The target was the outer-membrane lipoprotein carrier protein of Aliivibrio fischeri.

Target sequence: SPQSELTERLNQNAGFEAGFTQKVLSPEGDVLMQGEGDVKILRPNLFRWHTQTPDENLLVTDGNTLWYYNPFVEQVTLMGLEKATTQTPFVLLTRNKASDWDNYSVSQNGDAFTVSPKADSAVKSEFIVRIQENGKVTGFSVVEQDGQRSDFDFTKFEAKKPAKNNFTFAIPDGVDIDDQR

Starting nanobody, numbered sequentially along the chain: EVQLVESGGGLVQPGGSLRLSCAASRFIRIVYYMYWVRQAPGKGLEWVSEINLDGTYKKYPDSVKGRFTISRDNAKNTLYLQMNSLRPEDTAVYYCAALDPLLRALGLPPIFAYRGQGTLVTVSS

The predicted pose of the binder on its target:
Amino acid sequence: SPQSELTERLNQNAGFEAGFTQKVLSPEGDVLMQGEGDVKILRPNLFRWHTQTPDENLLVTDGNTLWYYNPFVEQVTLMGLEKATTQTPFVLLTRNKASDWDNYSVSQNGDAFTVSPKADSAVKSEFIVRIQENGKVTGFSVVEQDGQRSDFDFTKFEAKKPAKNNFTFAIPDGVDIDDQR
Amino acid sequence: EVQLVESGGGLVQPGGSLRLSCAASRFIRIVYYMYWVRQAPGKGLEWVSEINLDGTYKKYPDSVKGRFTISRDNAKNTLYLQMNSLRPEDTAVYYCAALDPLLRALGLPPIFAYRGQGTLVTVSS
Repeated sequence: SPQSELTERLNQNAGFEAGFTQKVLSPEGDVLMQGEGDVKILRPNLFRWHTQTPDENLLVTDGNTLWYYNPFVEQVTLMGLEKATTQTPFVLLTRNKASDWDNYSVSQNGDAFTVSPKADSAVKSEFIVRIQENGKVTGFSVVEQDGQRSDFDFTKFEAKKPAKNNFTFAIPDGVDIDDQR
Repeated sequence: EVQLVESGGGLVQPGGSLRLSCAASRFIRIVYYMYWVRQAPGKGLEWVSEINLDGTYKKYPDSVKGRFTISRDNAKNTLYLQMNSLRPEDTAVYYCAALDPLLRALGLPPIFAYRGQGTLVTVSS
């Protein structure tokens, strides 16, 4: 099935590093924002998203705490990872746990897999994951219920296990702490 | 520098109405999804409303549905919350919030959005 093919491809790699570009598009196709950064992932639940442009920020977790650091406003927000990601489709792709798929249907067109929430799901966004047979993720898209979409393209993909110290965060001196744990 | 400035809070009797405003300072980009969140004394942040860019998509939790209306005026970079039929349990500091597009795309909750200093709403006899 398309779902079993997607899950098999996701399981090819325990982790990866890549650059990314992001475009946010209106329902009419206008580009609202473009961004660049890098991402590190170590399954099932460690990730580091570093946005470099237009404004730098960092989203990182050690498996228990999720930090969002925004140096422009000199603030860090903390939340428990499980609570922050209970309805997070991205975690579905990184954790790839069988029960996580119960609320979705998957269709396939070549290397593109469309992951659609079922009618009564709390999640209303549709995902398109582009992933090759060898597990190389080339990008993904998120289509919101109102038609806005975000397109991520991965560059310089490396199928490797990033060191675990990439998934920690030391709060800088003088930063406002917004602790929502 | 990100500046979201809430106003319009105050003391109101149960059953009364208030209209909150949020002035967004100049951003480099239009923020597609905007939110109201609130924090009651001794409690965590609670999502109160969500609106998309053109106002065609609005969401509310059951606790405020039918009583609160979110709206926006993009020409003025202003977000509004009309609150009717106010109850003592609506007492809270109210914040407008803007969620970074990466966080939105990853499906993270709006409590990770930037927000202002808030405006206090007290509903009491």

All structures and effects on binding described here were computed predictions, and none was measured in a laboratory.

## Variant 1: Arg29 and Ile111

Phenylalanine in place of Arg29, with proline in place of Ile111, was predicted to be highly advantageous. In CDR1, Arg29 had only grazed target Met33, and phenylalanine found no steady partner. In CDR3, position 111 moved from target Met79 and Gln180 to Tyr68 and Thr77. The binder shifted, its Ile28 backbone gaining a hydrogen bond to target Asp55 while its Arg115 lost a salt bridge to target Asp178. Proline may have stiffened the loop, but neither substitution was tested alone. Both entered the parent sequence.

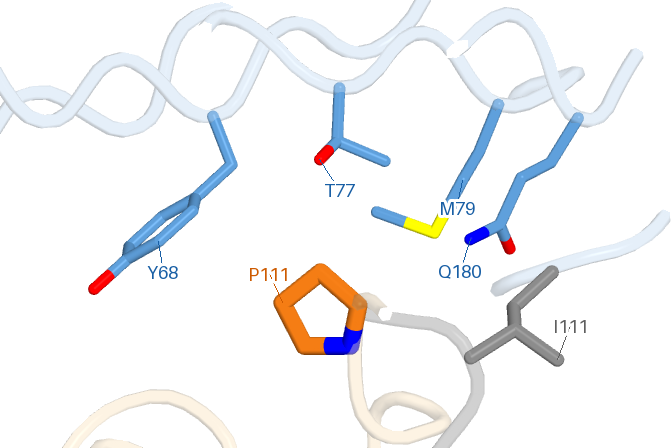
Proline (orange) in place of Ile111 (gray), with target Tyr68, Thr77, Met79 and Gln180 in blue. Dashes in these pictures mark polar contacts in a single prediction; the text follows the consensus of the predictions, so the two can differ.

## Variant 2: Asp100

Leucine in place of Asp100 in CDR3 was predicted to be damaging. Aspartate had hydrogen-bonded to target Asn57 and Tyr68, whereas leucine merely rested against Asn57. A hydrocarbon side chain cannot accept those bonds, which probably explained the setback. Asp100 stayed.

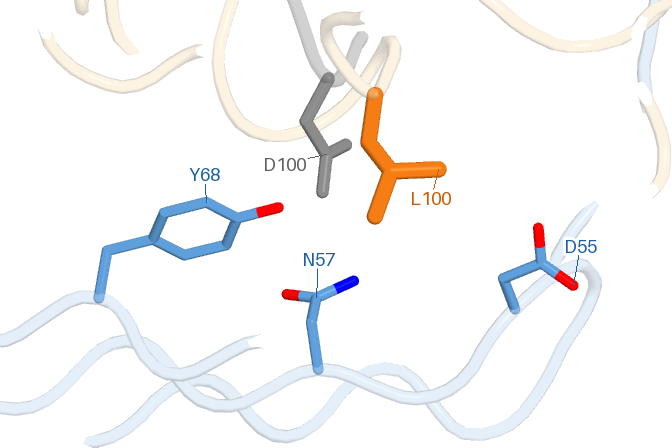
Leucine in place of Asp100, with target Asp55, Asn57 and Tyr68.

## Variant 3: Leu108

Tryptophan in place of Leu108 in CDR3 was predicted to be advantageous. Leucine had touched target Leu59, Leu66 and Ala84; tryptophan kept Leu66 and reached Tyr68, Thr77 and Met79. Its broad ring plausibly covered these strand residues better. Elsewhere, the backbone of binder Phe112 gained a hydrogen bond to target Gln180, although bonds to target Gln22 and Gln148 disappeared. Trp108 joined the parent sequence.

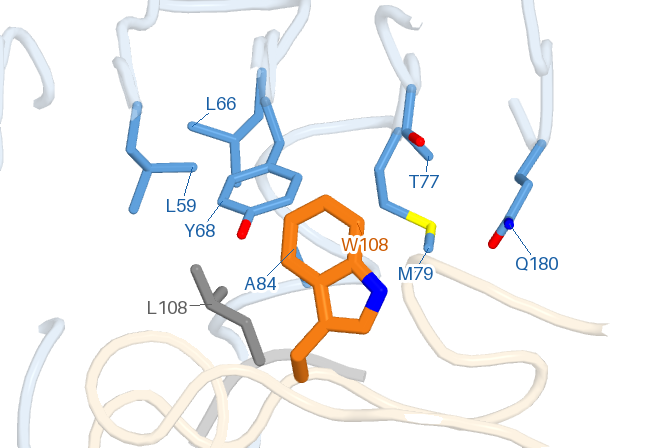
Tryptophan in place of Leu108, with target Leu59, Leu66, Tyr68, Thr77, Met79 and Ala84.

## Variant 4: Pro101

The prediction for tyrosine in place of Pro101 in CDR3 was a damaging one. Tyrosine kept proline's contacts with target Val24 and Met33 and added Gln22 and Pro54. However, binder Val31 left target Pro54, and binder Ile28 lost its bond to target Asp55. The larger ring may have displaced CDR1, and proline was retained.

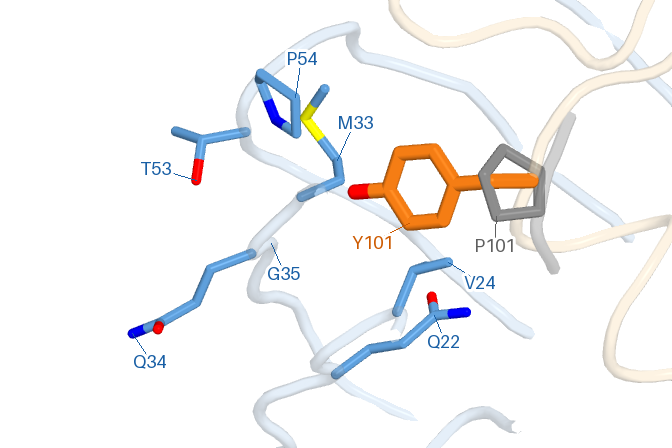
Tyrosine in place of Pro101, with target Gln22, Val24, Met33 and Pro54.

## Variant 5: Leu102 and Ala105

Together, tryptophan in place of Leu102 and phenylalanine in place of Ala105 were predicted to be severely damaging. The original CDR3 pair had lain against target Trp49, Val142 and Phe152. Both rings also reached target Phe90 and Phe140, but the binder moved and CDR2 lost contacts with target Pro27, Met33 and Asp146. The combined bulk probably exceeded what this hydrophobic patch could accommodate. Neither substitution was kept.

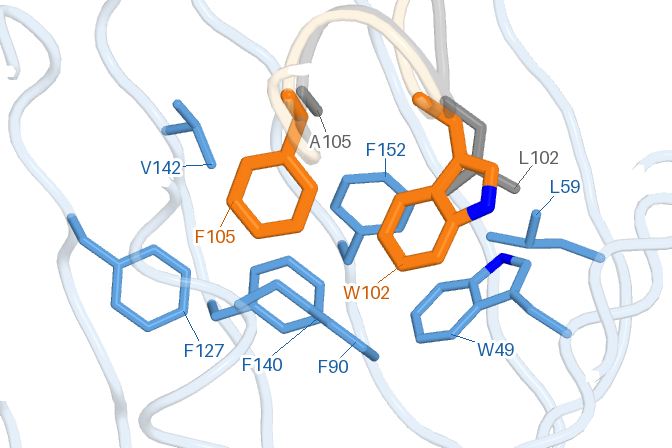
Tryptophan and phenylalanine in place of Leu102 and Ala105, with target Trp49, Phe90, Phe140, Val142 and Phe152.

## Variant 6: Tyr57

Threonine in place of Tyr57 in CDR2 was predicted to be tolerated, leaving the design about level. Threonine still touched target Gln148 but no longer reached Pro27, while the backbone of binder Pro101 gained a hydrogen bond to target Gln22. The ring thus seemed dispensable, but with no clear gain the parent sequence kept it.

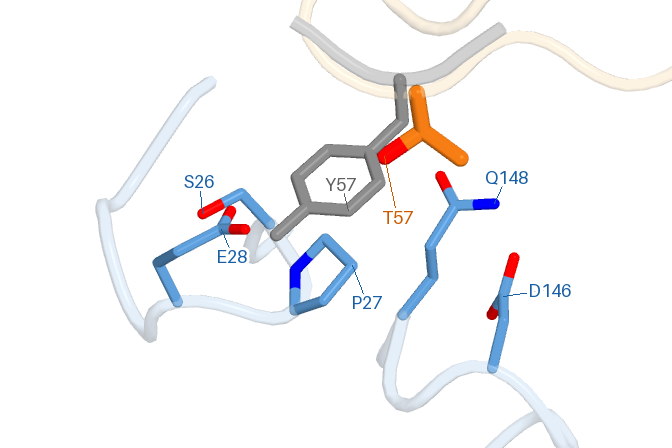
Threonine in place of Tyr57, with target Pro27, Asp146 and Gln148.

## Variant 7: Leu53

Tyrosine in place of Leu53 in CDR2 was predicted to be strongly damaging. Leucine had nestled among target Val24, Leu32 and Met33, whereas tyrosine lay against Pro27 and Leu32. The binder repositioned, and its Ile28 and Val31 came away from target Asp55 and Pro54. The longer, more polar side chain apparently fitted this nonpolar patch poorly, and it was dropped.

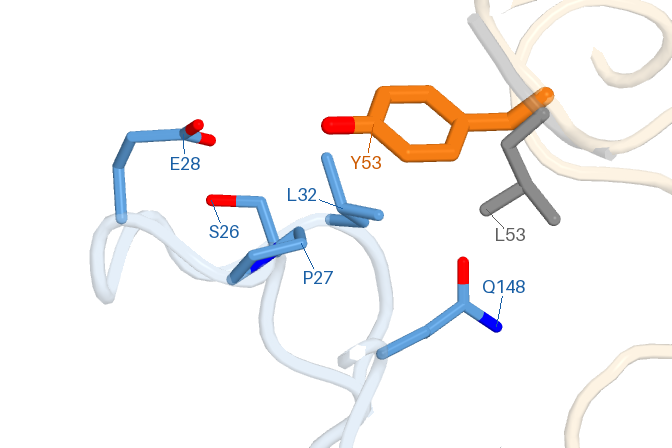
Tyrosine in place of Leu53, with target Pro27, Leu32 and Gln148 and the old binder overlaid on the new pose.

## Variant 8: Tyr32

A severely damaging effect was predicted for asparagine in place of Tyr32 in CDR1. Tyrosine had both leaned on target Asp55 and hydrogen-bonded to it. Asparagine, presumably too short to span the gap, made no lasting contact, and the bond from binder Ile28 to the same aspartate also vanished. Tyr32 remained.

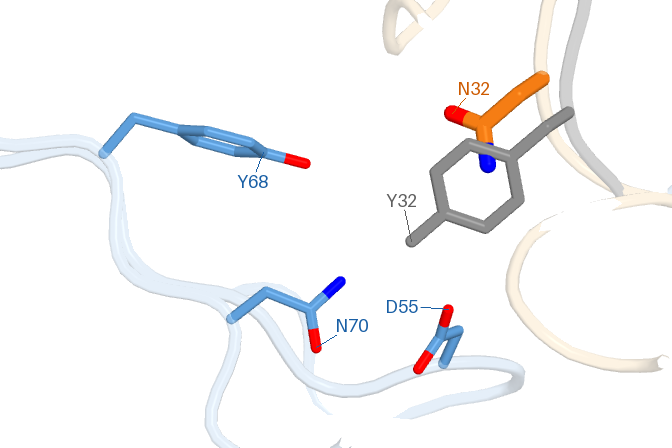
Asparagine in place of Tyr32, with target Asp55, Tyr68 and Asn70.

## Variant 9: Pro101 and Leu103

Valine in place of Pro101, combined with tryptophan in place of Leu103, was predicted to be highly damaging. Within CDR3, valine preserved the contacts with target Val24 and Met33, while position 103 kept target Leu59 and exchanged Tyr68 for Leu66. Binder Ile28, Leu53 and Tyr57 all lost interactions. Either a looser backbone or the added bulk could have disturbed the neighbouring loops, and both substitutions were discarded.

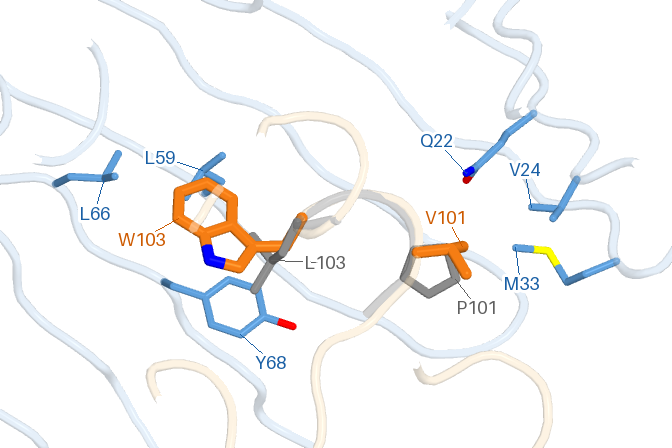
Valine and tryptophan in place of Pro101 and Leu103, with target Val24, Met33, Leu59, Leu66 and Tyr68.

## Variant 10: Lys59 and Leu103

Pairing tyrosine in place of Lys59 with valine in place of Leu103 was predicted to be damaging. In CDR2, lysine had formed salt bridges with target Glu144 and Asp146; neutral tyrosine hydrogen-bonded only to Asp146. In CDR3, the shorter valine still met target Tyr68 but missed Leu59. Lost charge pairing and reduced hydrophobic contact were both plausible causes. The parent sequence was unchanged.

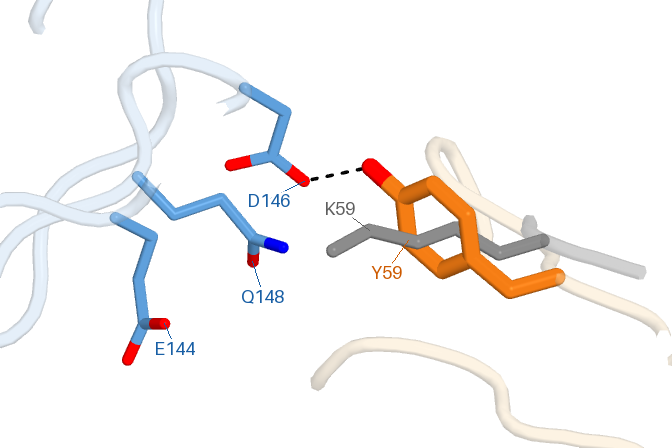
Tyrosine in place of Lys59, with target Glu144, Asp146 and Gln148.

## Variant 11: Leu53 and Phe112

Threonine in place of Leu53 and tyrosine in place of Phe112 were jointly predicted to be very damaging. Threonine only brushed target Leu32 and Gln148, giving up leucine's hydrophobic seat. In CDR3, Tyr112 touched target Gln180 without the earlier backbone hydrogen bond, and the binder shifted. The result fitted a need for leucine at position 53, though Tyr112 may have contributed. Neither was carried forward.

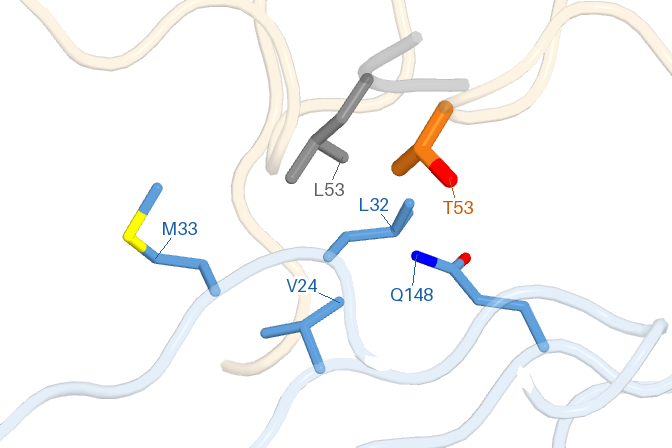
Threonine in place of Leu53, with target Val24, Leu32, Met33 and Gln148.

## Variant 12: Leu53 and Tyr57

With valine in place of Leu53 and isoleucine in place of Tyr57, the predicted effect was severely damaging. Valine left target Val24, Leu32 and Met33 for Gln148, and position 57 traded target Pro27 and Gln148 for Asp146. The binder settled differently, losing CDR1 contacts with target Pro54 and Asp55. Hydrophobicity without leucine's reach seemed insufficient, although isoleucine's share was unknown. The pair was set aside.

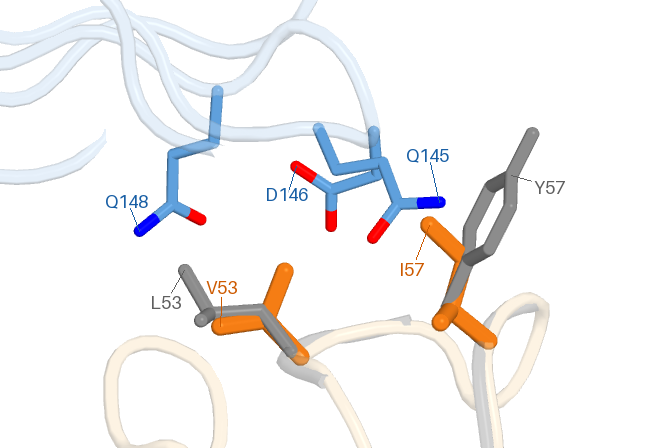
Valine and isoleucine in place of Leu53 and Tyr57, with target Gln145, Asp146 and Gln148 and the old binder overlaid on the new pose.

## Variant 13: Ile28 and Ala113

Phenylalanine in place of Ile28, alongside arginine in place of Ala113, was predicted to be damaging. In CDR1, phenylalanine touched target Pro54 and Asp55 but lacked isoleucine's backbone bond to Asp55. In CDR3, arginine stayed against target Tyr68 but lacked alanine's backbone bond to Gln75, and binder Pro111 and Phe112 lost their interactions with target Gln180. Larger side chains may have pushed the backbone out of bonding position. Neither was adopted.

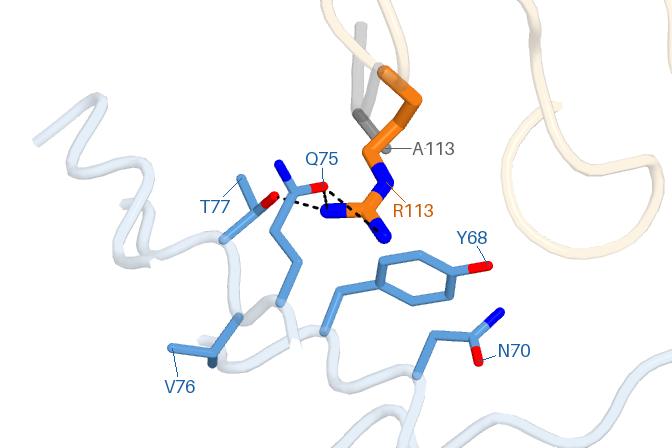
Arginine in place of Ala113, with target Tyr68, Asn70, Gln75 and Thr77.

## Variant 14: Phe27

Serine in place of Phe27 in CDR1 was predicted to be strongly damaging. Direct contacts did not explain this, since phenylalanine had only skimmed target Asp55 and Val73, and serine met Phe72. Yet the binder moved, and its Ile28 and Tyr32 lost their hydrogen bonds to target Asp55. The ring may have supported the loop's shape, and it stayed in the parent sequence.

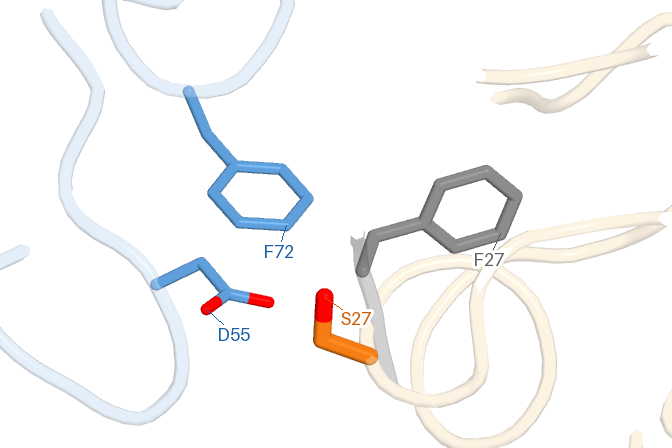
Serine in place of Phe27, with target Asp55 and Phe72 and the old binder overlaid on the new pose.

## Variant 15: Arg104

Asparagine in place of Arg104 in CDR3 was predicted to be highly damaging. The salt bridge to target Glu144 became a hydrogen bond, and binder Lys59 lost its bridge to target Asp146. This acidic patch appeared to favor a long, positively charged partner. Arg104 was kept.

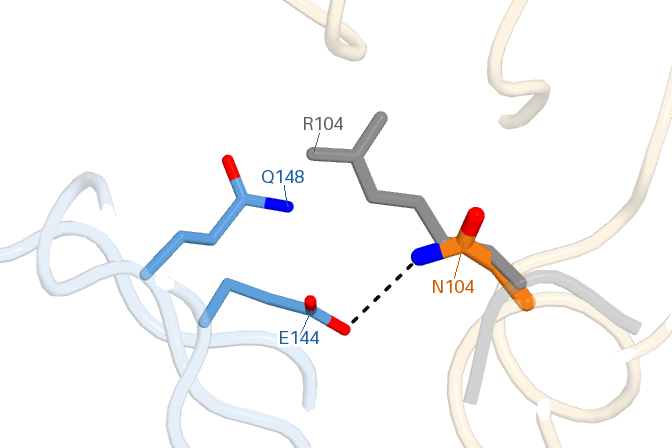
Asparagine in place of Arg104, with target Glu144 and Gln148.

## The resulting design

Variant 3 was the best overall, carrying Phe29, Trp108 and Pro111. It was predicted to be far better than the starting nanobody, and its interface was modelled with confidence.

Final sequence: EVQLVESGGGLVQPGGSLRLSCAASRFIFIVYYMYWVRQAPGKGLEWVSEINLDGTYKKYPDSVKGRFTISRDNAKNTLYLQMNSLRPEDTAVYYCAALDPLLRALGWPPPFAYRGQGTLVTVSS

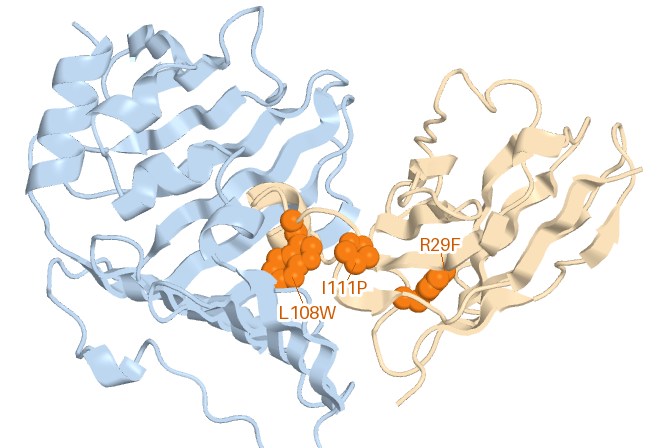
The whole final complex, with the target pale blue, the binder pale orange and the side chains that differ from the start as orange spheres.

## What the predictions favored

The predictions favored a largely hydrophobic CDR3 with closely matched side-chain sizes. Binder Pro101, Leu102, Leu103 and Ala105 met a surface that included target Val24, Trp49, Leu59 and Phe152. A large aromatic helped at binder position 108, facing target Leu66, Tyr68, Thr77 and Met79. In CDR2, leucine at position 53 suited target Val24, Leu32 and Met33, and every variant replacing it fared far worse, whereas position 57 accepted threonine.

The favored polar partners were a hydrogen-bond acceptor at binder position 100 for target Asn57 and Tyr68, and positive charge at 104, and probably 59, for target Glu144 and Asp146. Target Asp55 was held by binder Tyr32 and the Ile28 backbone, perhaps with support from Phe27.

The predictions argued against removing those polar partners, shrinking the aromatics at binder positions 27 and 32, or placing a ring at 101. Extra bulk at 28, 102, 103, 105 and 113 also looked best avoided, although that evidence came only from paired substitutions.